# A nanobody on a Roadblock/LAMTOR2 domain, one mutant at a time

The surface this nanobody covers spans strands, loops and neighbouring helices of a Roadblock/LAMTOR2 domain-containing protein from Ochrophyta. It mixes charged side chains with aromatic and aliphatic ones.

Target: MSGNQANEVDEVIKELKKNKGFHGFVIMNNDGIVIRHEQMEYKTAVHHAYLVLDLCAKAKDHIRQLFEAPENEVESLRLKTSFYEMIISQHGNFTLVVVQMEEAVIPKEAAAEAEEKKAE

Starting nanobody: QVQLVETGGGLVQPGGSLKLSCAASGSDLSDFLNGWYRQAPGKQRELVATMDADGDTNSEDSVKGRFTISRDNAKNTVYLQMNSLKPEDTAVYYCNASIISGKILFYWGQGTQVTVSS

The two are predicted to dock like this:
Amino acid sequence: MSGNQANEVDEVIKELKKNKGFHGFVIMNNDGIVIRHEQMEYKTAVHHAYLVLDLCAKAKDHIRQLFEAPENEVESLRLKTSFYEMIISQHGNFTLVVVQMEEAVIPKEAAAEAEEKKAE
Amino acid sequence: QVQLVETGGGLVQPGGSLKLSCAASGSDLSDFLNGWYRQAPGKQRELVATMDADGDTNSEDSVKGRFTISRDNAKNTVYLQMNSLKPEDTAVYYCNASIISGKILFYWGQGTQVTVSS
């Protein structure tokens, strides 16, 4: 990882961690090798790396077919499910995947599990 | 599997201090996103403070400057130092650890009561 790319990635991570909904991340290189991961088991990080790189490649290909250069360069993807938000961004030879959720929206399933655990 | 046990709650006068402890067994807390939540009677459980694997912290605005989360990795314990306590801080405080493994998994303690009253 070059010094400029490593510094840029570290700055992005610092900004994303300011989000109270931050839950974890994985960083991989263009070959799909996991470089760093936090609050995510390694096996899960590898699975994210594999699928996210494929998704990014397809997204870039499709956007390049839909729009003309230079306005057709995909810089990031943001995917939202019912409970999670995944932010995917590429910085040089590295891809960062962040998993987060809204801090004020505690998953009802997690709260129900806590209530069930207390009753036991 | 992680088991979490909170201690340190109690009755305290306004302006006082308490230090909560969350001892973990089963896994190292340093691999998790660690957090303290609280739930007052009739209210939803709310986030108070978090600490990530790098040791970076975040706090809810209502407790910023008054509450400090910390972690002792050797003791596998997370703490919440609560200063300048107000009646509004009265709640059951829960320790939480979360990790991504196919989904975000949350592990909760049983909670410890904090009561702030004259």

All structures and binding effects here, however plausible, are computed rather than measured. Numbering runs sequentially along each chain, without an antibody scheme. Every replacement is in the binder, and each mutant is built on and compared with the incumbent, the best design so far.

## 1. A53G+D54S

Does A53G+D54S, in CDR2, reduce the binder's affinity for the target?

Prediction: No, affinity seems steady, and the starting design remains the incumbent. Glycine keeps the backbone hydrogen bond from position 53 to target Q39. Serine gives up D54's salt bridges with target K17 and R36, but replaces a like-charge encounter with target E38 by a hydrogen bond. These effects may cancel.

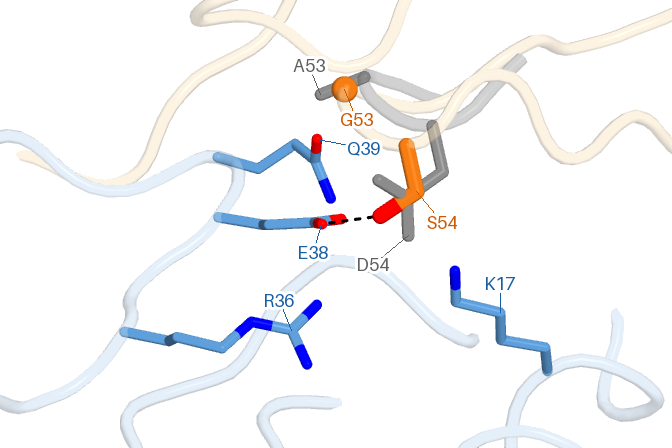
A53G+D54S near target K17, R36, E38 and Q39, with old side chains gray, new ones orange and target residues blue. These views use one predicted model apiece and draw its polar contacts as dashes; only those that persist from model to model count as bonds in the text.

## 2. D52L+I104V

Does D52L+I104V bind the target less or more avidly than the incumbent?

Prediction: More avidly, so both replacements are carried forward. In CDR2, D52 forms a salt bridge with target K17 but sits near the negative E38. Leucine sheds that charge and packs against target K17 and F22. In CDR3, the shorter V104 loses target V99 while keeping H23, Y84 and M101. Nonpolar packing at 52 may help, though neither replacement is tested alone.

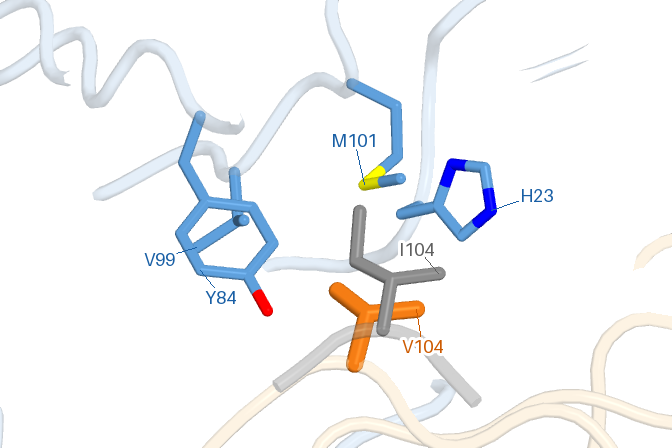
I104V beside target H23, Y84, V99 and M101.

## 3. L52Y+A53H

Imagine a binder that differs from the incumbent only by L52Y+A53H. How would its affinity compare?

Prediction: Much lower, and the mutant is dropped. Binder L52 rests on target K17 and F22, and A53 on Q39. With rings at both CDR2 positions, no reliable bound arrangement emerges. Crowding is plausible, but either ring could be responsible.

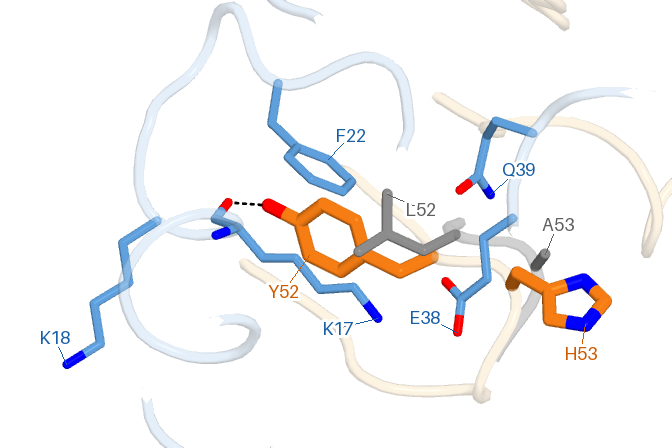
L52Y+A53H with target K17, F22, E38 and Q39.

## 4. A53H

Is A53H alone worse at binding than the incumbent?

Prediction: Yes, far worse, so alanine stays. Again the binder cannot be placed with confidence. The backbone at 53 normally hydrogen-bonds to target Q39, and that close approach probably leaves little room for a ring. Histidine is enough to account for the previous result, leaving tyrosine at 52 unjudged.

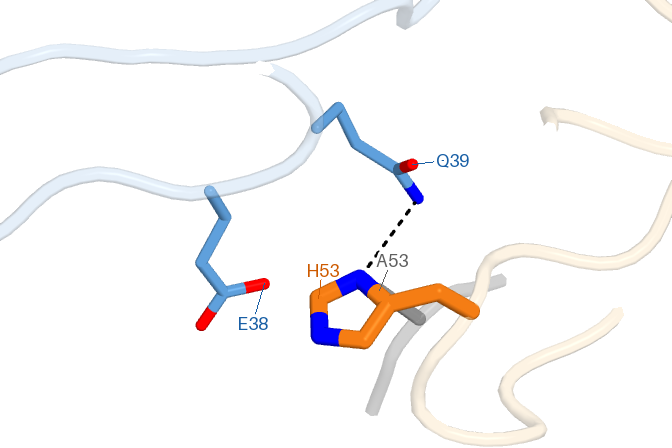
A53H next to target E38 and Q39.

## 5. L52D+K103R

Does L52D+K103R reduce the binder's affinity?

Prediction: Yes, affinity seems to decrease, and the incumbent stands. Aspartate regains the salt bridge to target K17, but loses F22 and again approaches E38. In CDR3, K103 packs against target Y84, whereas arginine only grazes Y84 and E116. Binder D54 and D56 also gain salt bridges, evidently too little compensation.

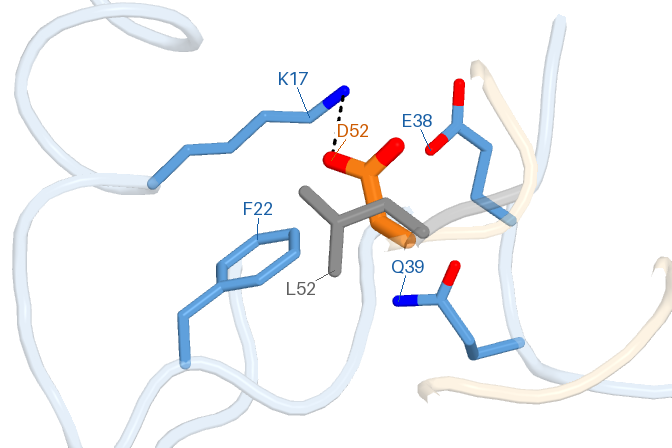
L52D among target K17, F22, E38 and Q39.

## 6. D56Y+F106M

Would D56Y+F106M hold the target less or more avidly than the incumbent?

Prediction: More avidly, and it becomes the incumbent. In CDR2, D56 has no lasting contact, while tyrosine packs against target K18, as a ring can along lysine's hydrocarbon stem. Binder N58 gains a hydrogen bond to the K18 backbone. In CDR3, M106 keeps the phenylalanine's contact with target M101 but loses H23. The contacts point toward tyrosine, without isolating it.

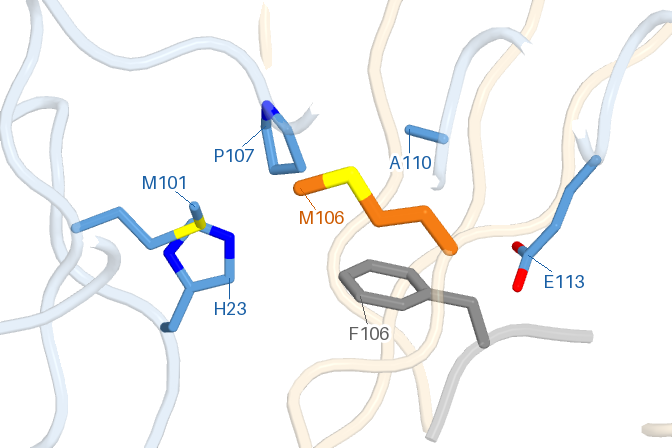
F106M near target H23, M101, P107 and A110.

## 7. L33T

Suppose only L33T separates a mutant from the incumbent. How would its affinity compare?

Prediction: Much lower, so leucine is retained. L33, in CDR1, packs against target H23; with threonine, no dependable complex is modelled. A short, polar, beta-branched side chain may fail to reach that histidine, or may alter the binder's own loop.

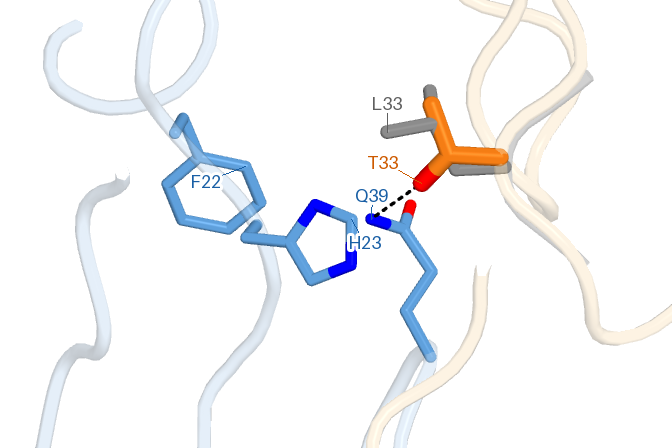
L33T facing target F22, H23 and Q39.

## 8. L52D+V104I

Is L52D+V104I, which restores two starting residues, worse at binding than the incumbent?

Prediction: Yes, worse, and it is set aside. Aspartate again trades packing on target F22 for a K17 salt bridge and proximity to E38. Isoleucine keeps target M101 but exchanges H23 for V105, and the binder shifts on the surface. Both mutants that restore D52 fare worse, which casts suspicion on the aspartate.

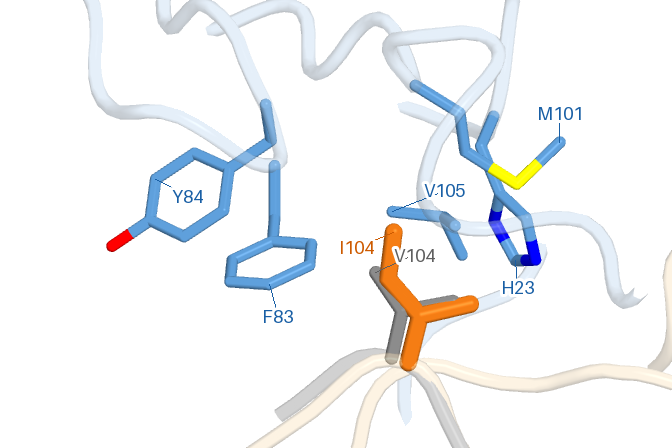
V104I with target H23, Y84, M101 and V105.

## 9. L33M

Does L33M reduce affinity for the target?

Prediction: No, affinity seems steady, and L33 stays. Methionine preserves the CDR1 contact with target H23 and adds Q39, while binder M106 loses target M101. Set beside threonine, this suggests that position 33 needs nonpolar reach more than leucine's exact shape.

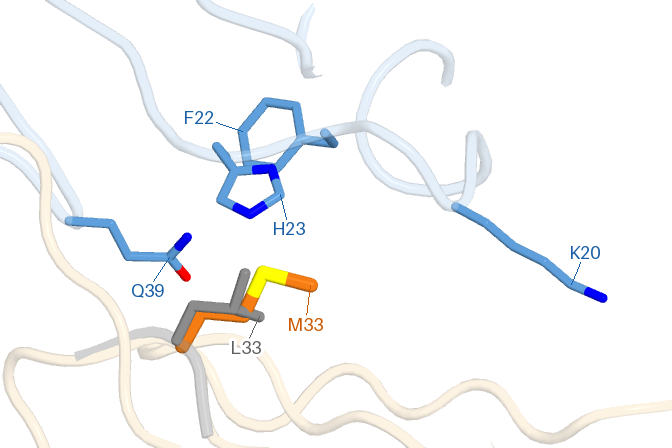
L33M near target F22, H23 and Q39.

## 10. A53Q+K103R

Does A53Q+K103R bind less or more avidly than the incumbent?

Prediction: Much less avidly, so neither replacement is kept. Glutamine retains alanine's contacts with target Q39 and adds a hydrogen bond to its backbone. Arginine forms a salt bridge with target E109, where K103 has no regular partner. However, binder I99 loses target Q39, and binder I100 loses target G24. Bulk at 53 may disturb CDR3's seating, though arginine could share the blame.

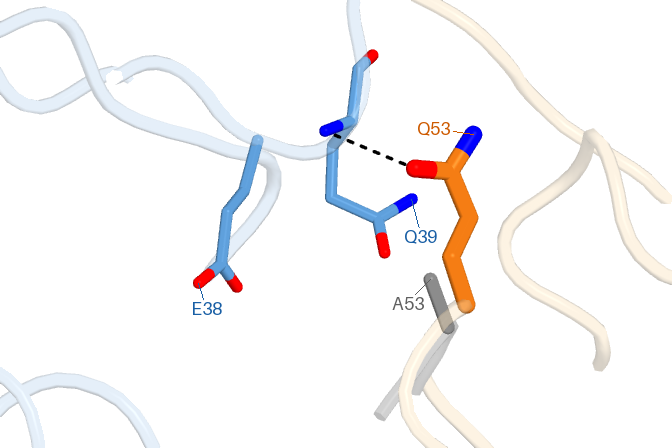
A53Q beside target E38 and Q39.

## 11. D54Y+Y56L

Picture the incumbent with only D54Y+Y56L changed, both in CDR2. How would its affinity compare?

Prediction: Much lower, and the incumbent holds. The pair removes D54's salt bridge with target K17 and the Y56 ring that lies on K18, and no convincing complex results. Since serine at 54 is tolerated alongside A53G, lost charge alone seems an unlikely explanation.

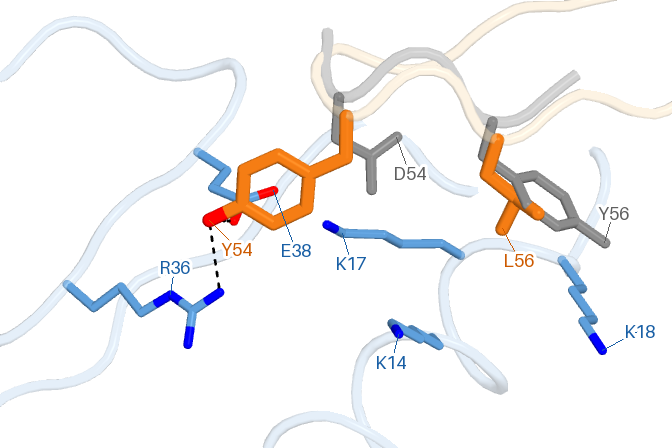
D54Y+Y56L near target K17, K18, R36 and E38.

## 12. K103T+Y107F

Is K103T+Y107F worse at binding than the incumbent?

Prediction: No, they are comparable, and the incumbent is unchanged. Neither CDR3 position touches the target consistently, before or after. That probably explains why removing a charge and a hydroxyl matters so little.

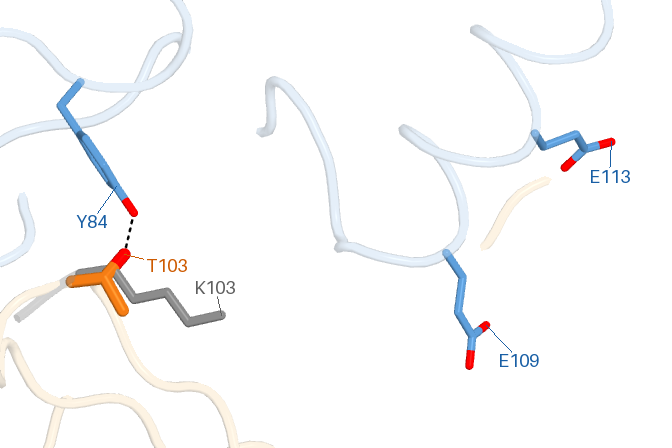
K103T with target Y84, E109 and E113.

## 13. A53S+G102A

Does A53S+G102A reduce the binder's affinity?

Prediction: No, affinity seems to increase, and both replacements are adopted. Serine keeps alanine's packing and backbone hydrogen bond with target Q39, and its small hydroxyl adds another hydrogen bond there. In CDR3, A102 loses glycine's backbone hydrogen bond to target T44 and only brushes it. Serine is the visible gain, but alanine might also help by stiffening the loop.

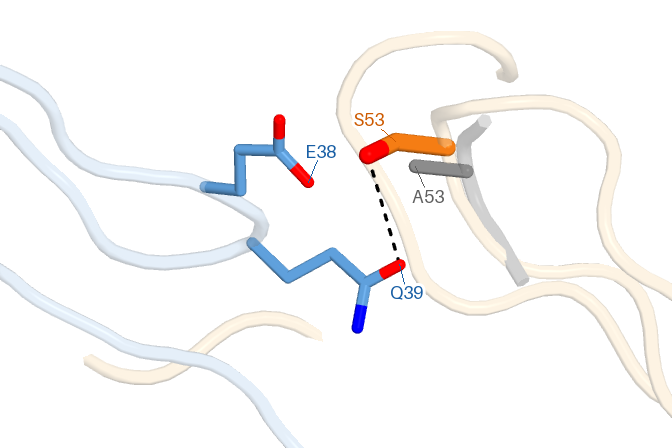
A53S against target E38 and Q39.

## 14. F32L+D54Y

Would F32L+D54Y bind less or more avidly than the incumbent?

Prediction: Much less avidly, and it is discarded. F32, in CDR1, only skims target Q39, while D54 pairs with target K17. The mutant has no trustworthy placement. Both mutants carrying D54Y end this way, suggesting that the ring is too bulky here, although it is never tested alone.

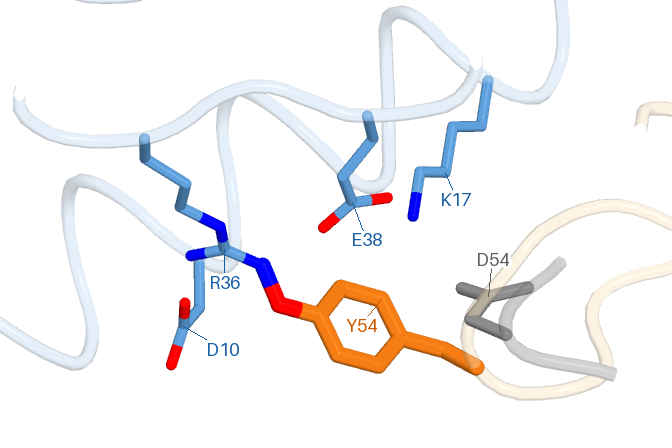
D54Y among target K17, R36 and E38.

## 15. I99L+L105F

Imagine the incumbent altered only by I99L+L105F, both in CDR3. How would its affinity compare?

Prediction: Much lower, so both are rejected. Binder I99 packs along target Q39, M40 and E41, whereas leucine makes just glancing contact with Q39 and E41. F105 loses leucine's faint touch on target E41. The binder shifts, and its V104 leaves target H23. Isoleucine's branching near the backbone may fit this target loop better, though phenylalanine could also disrupt it.

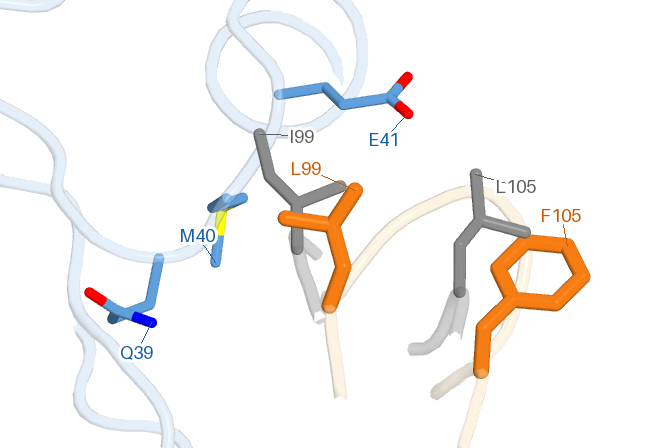
I99L+L105F along target Q39, M40 and E41.

## 16. I100L+L105I

Is I100L+L105I, also in CDR3, worse at binding than the incumbent?

Prediction: Yes, worse, and the incumbent remains. L100 keeps the backbone hydrogen bonds to target Q39 and E41, and the packing on M40 and V99. It exchanges isoleucine's contacts with target H23 and G24 for T44. I105 has no lasting contact. The two isomers are equal in size, so shape probably matters, most visibly at 100.

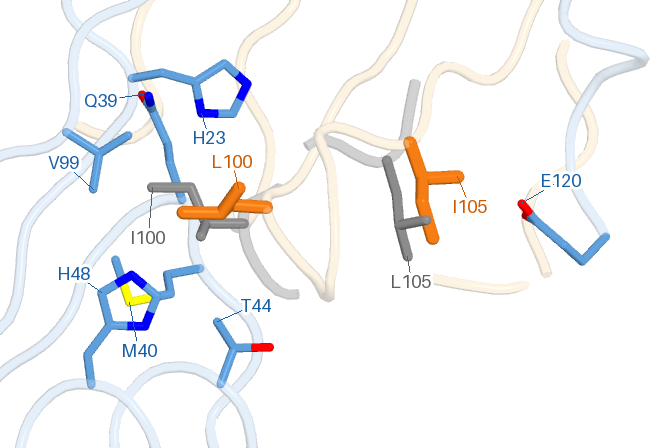
I100L+L105I with target H23, Q39, M40, T44 and V99.

## 17. L52H

Does L52H, in CDR2, reduce affinity for the target?

Prediction: No, affinity seems to increase, making this the incumbent. Histidine keeps leucine's packing on target K17 and F22 but not Q39. Meanwhile binder L33 reaches target Q39, and framework L47 replaces N58 against target K20. A flat ring without negative charge may suit this site, though the contacts do not clearly explain the gain.

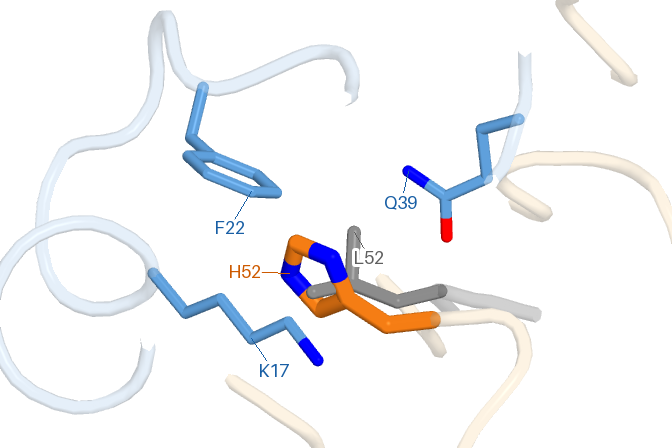
L52H beside target K17, F22 and Q39.

## The resulting design

The best design overall is mutant 17, which carries D52H+A53S+D56Y+G102A+I104V+F106M. It is predicted to bind far better than the start, with a confidently modelled interface.

Final nanobody: QVQLVETGGGLVQPGGSLKLSCAASGSDLSDFLNGWYRQAPGKQRELVATMHSDGYTNSEDSVKGRFTISRDNAKNTVYLQMNSLKPEDTAVYYCNASIISAKVLMYWGQGTQVTVSS

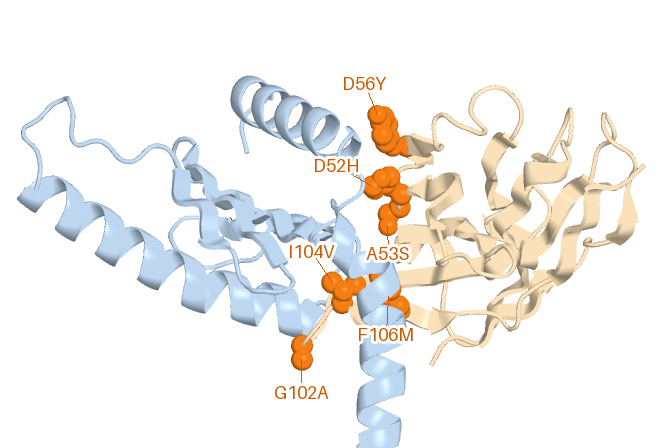
The whole final complex, with the target pale blue, the binder pale orange and side chains that differ from the start as orange spheres.

## What does this target want from a binder?

The predictions favor a closely fitted CDR3. Binder I99 lies along the target's Q39–E41 loop, while binder I100 hydrogen-bonds to that loop's backbone and packs on target H23, G24, M40 and V99. Both appear best left as isoleucine, although each was replaced only alongside position 105. Binder V104 covers target H23, Y84 and M101. In CDR1, position 33 needs a long nonpolar side chain, leucine or methionine, to meet target H23.

In CDR2, the predictions favor histidine at 52, ahead of leucine, against target K17 and F22. They favor small residues at 53 and 54, with serine at 53 facing target Q39, and probably tyrosine at 56 beside target K17 and K18. Binder positions 103 and 107 tolerate threonine and phenylalanine.

The computed results argue against threonine at 33 and histidine at 53 and, less directly, against aspartate at 52, glutamine at 53 and tyrosine at 54. Added salt bridges seem a poor trade here whenever packing is lost with them.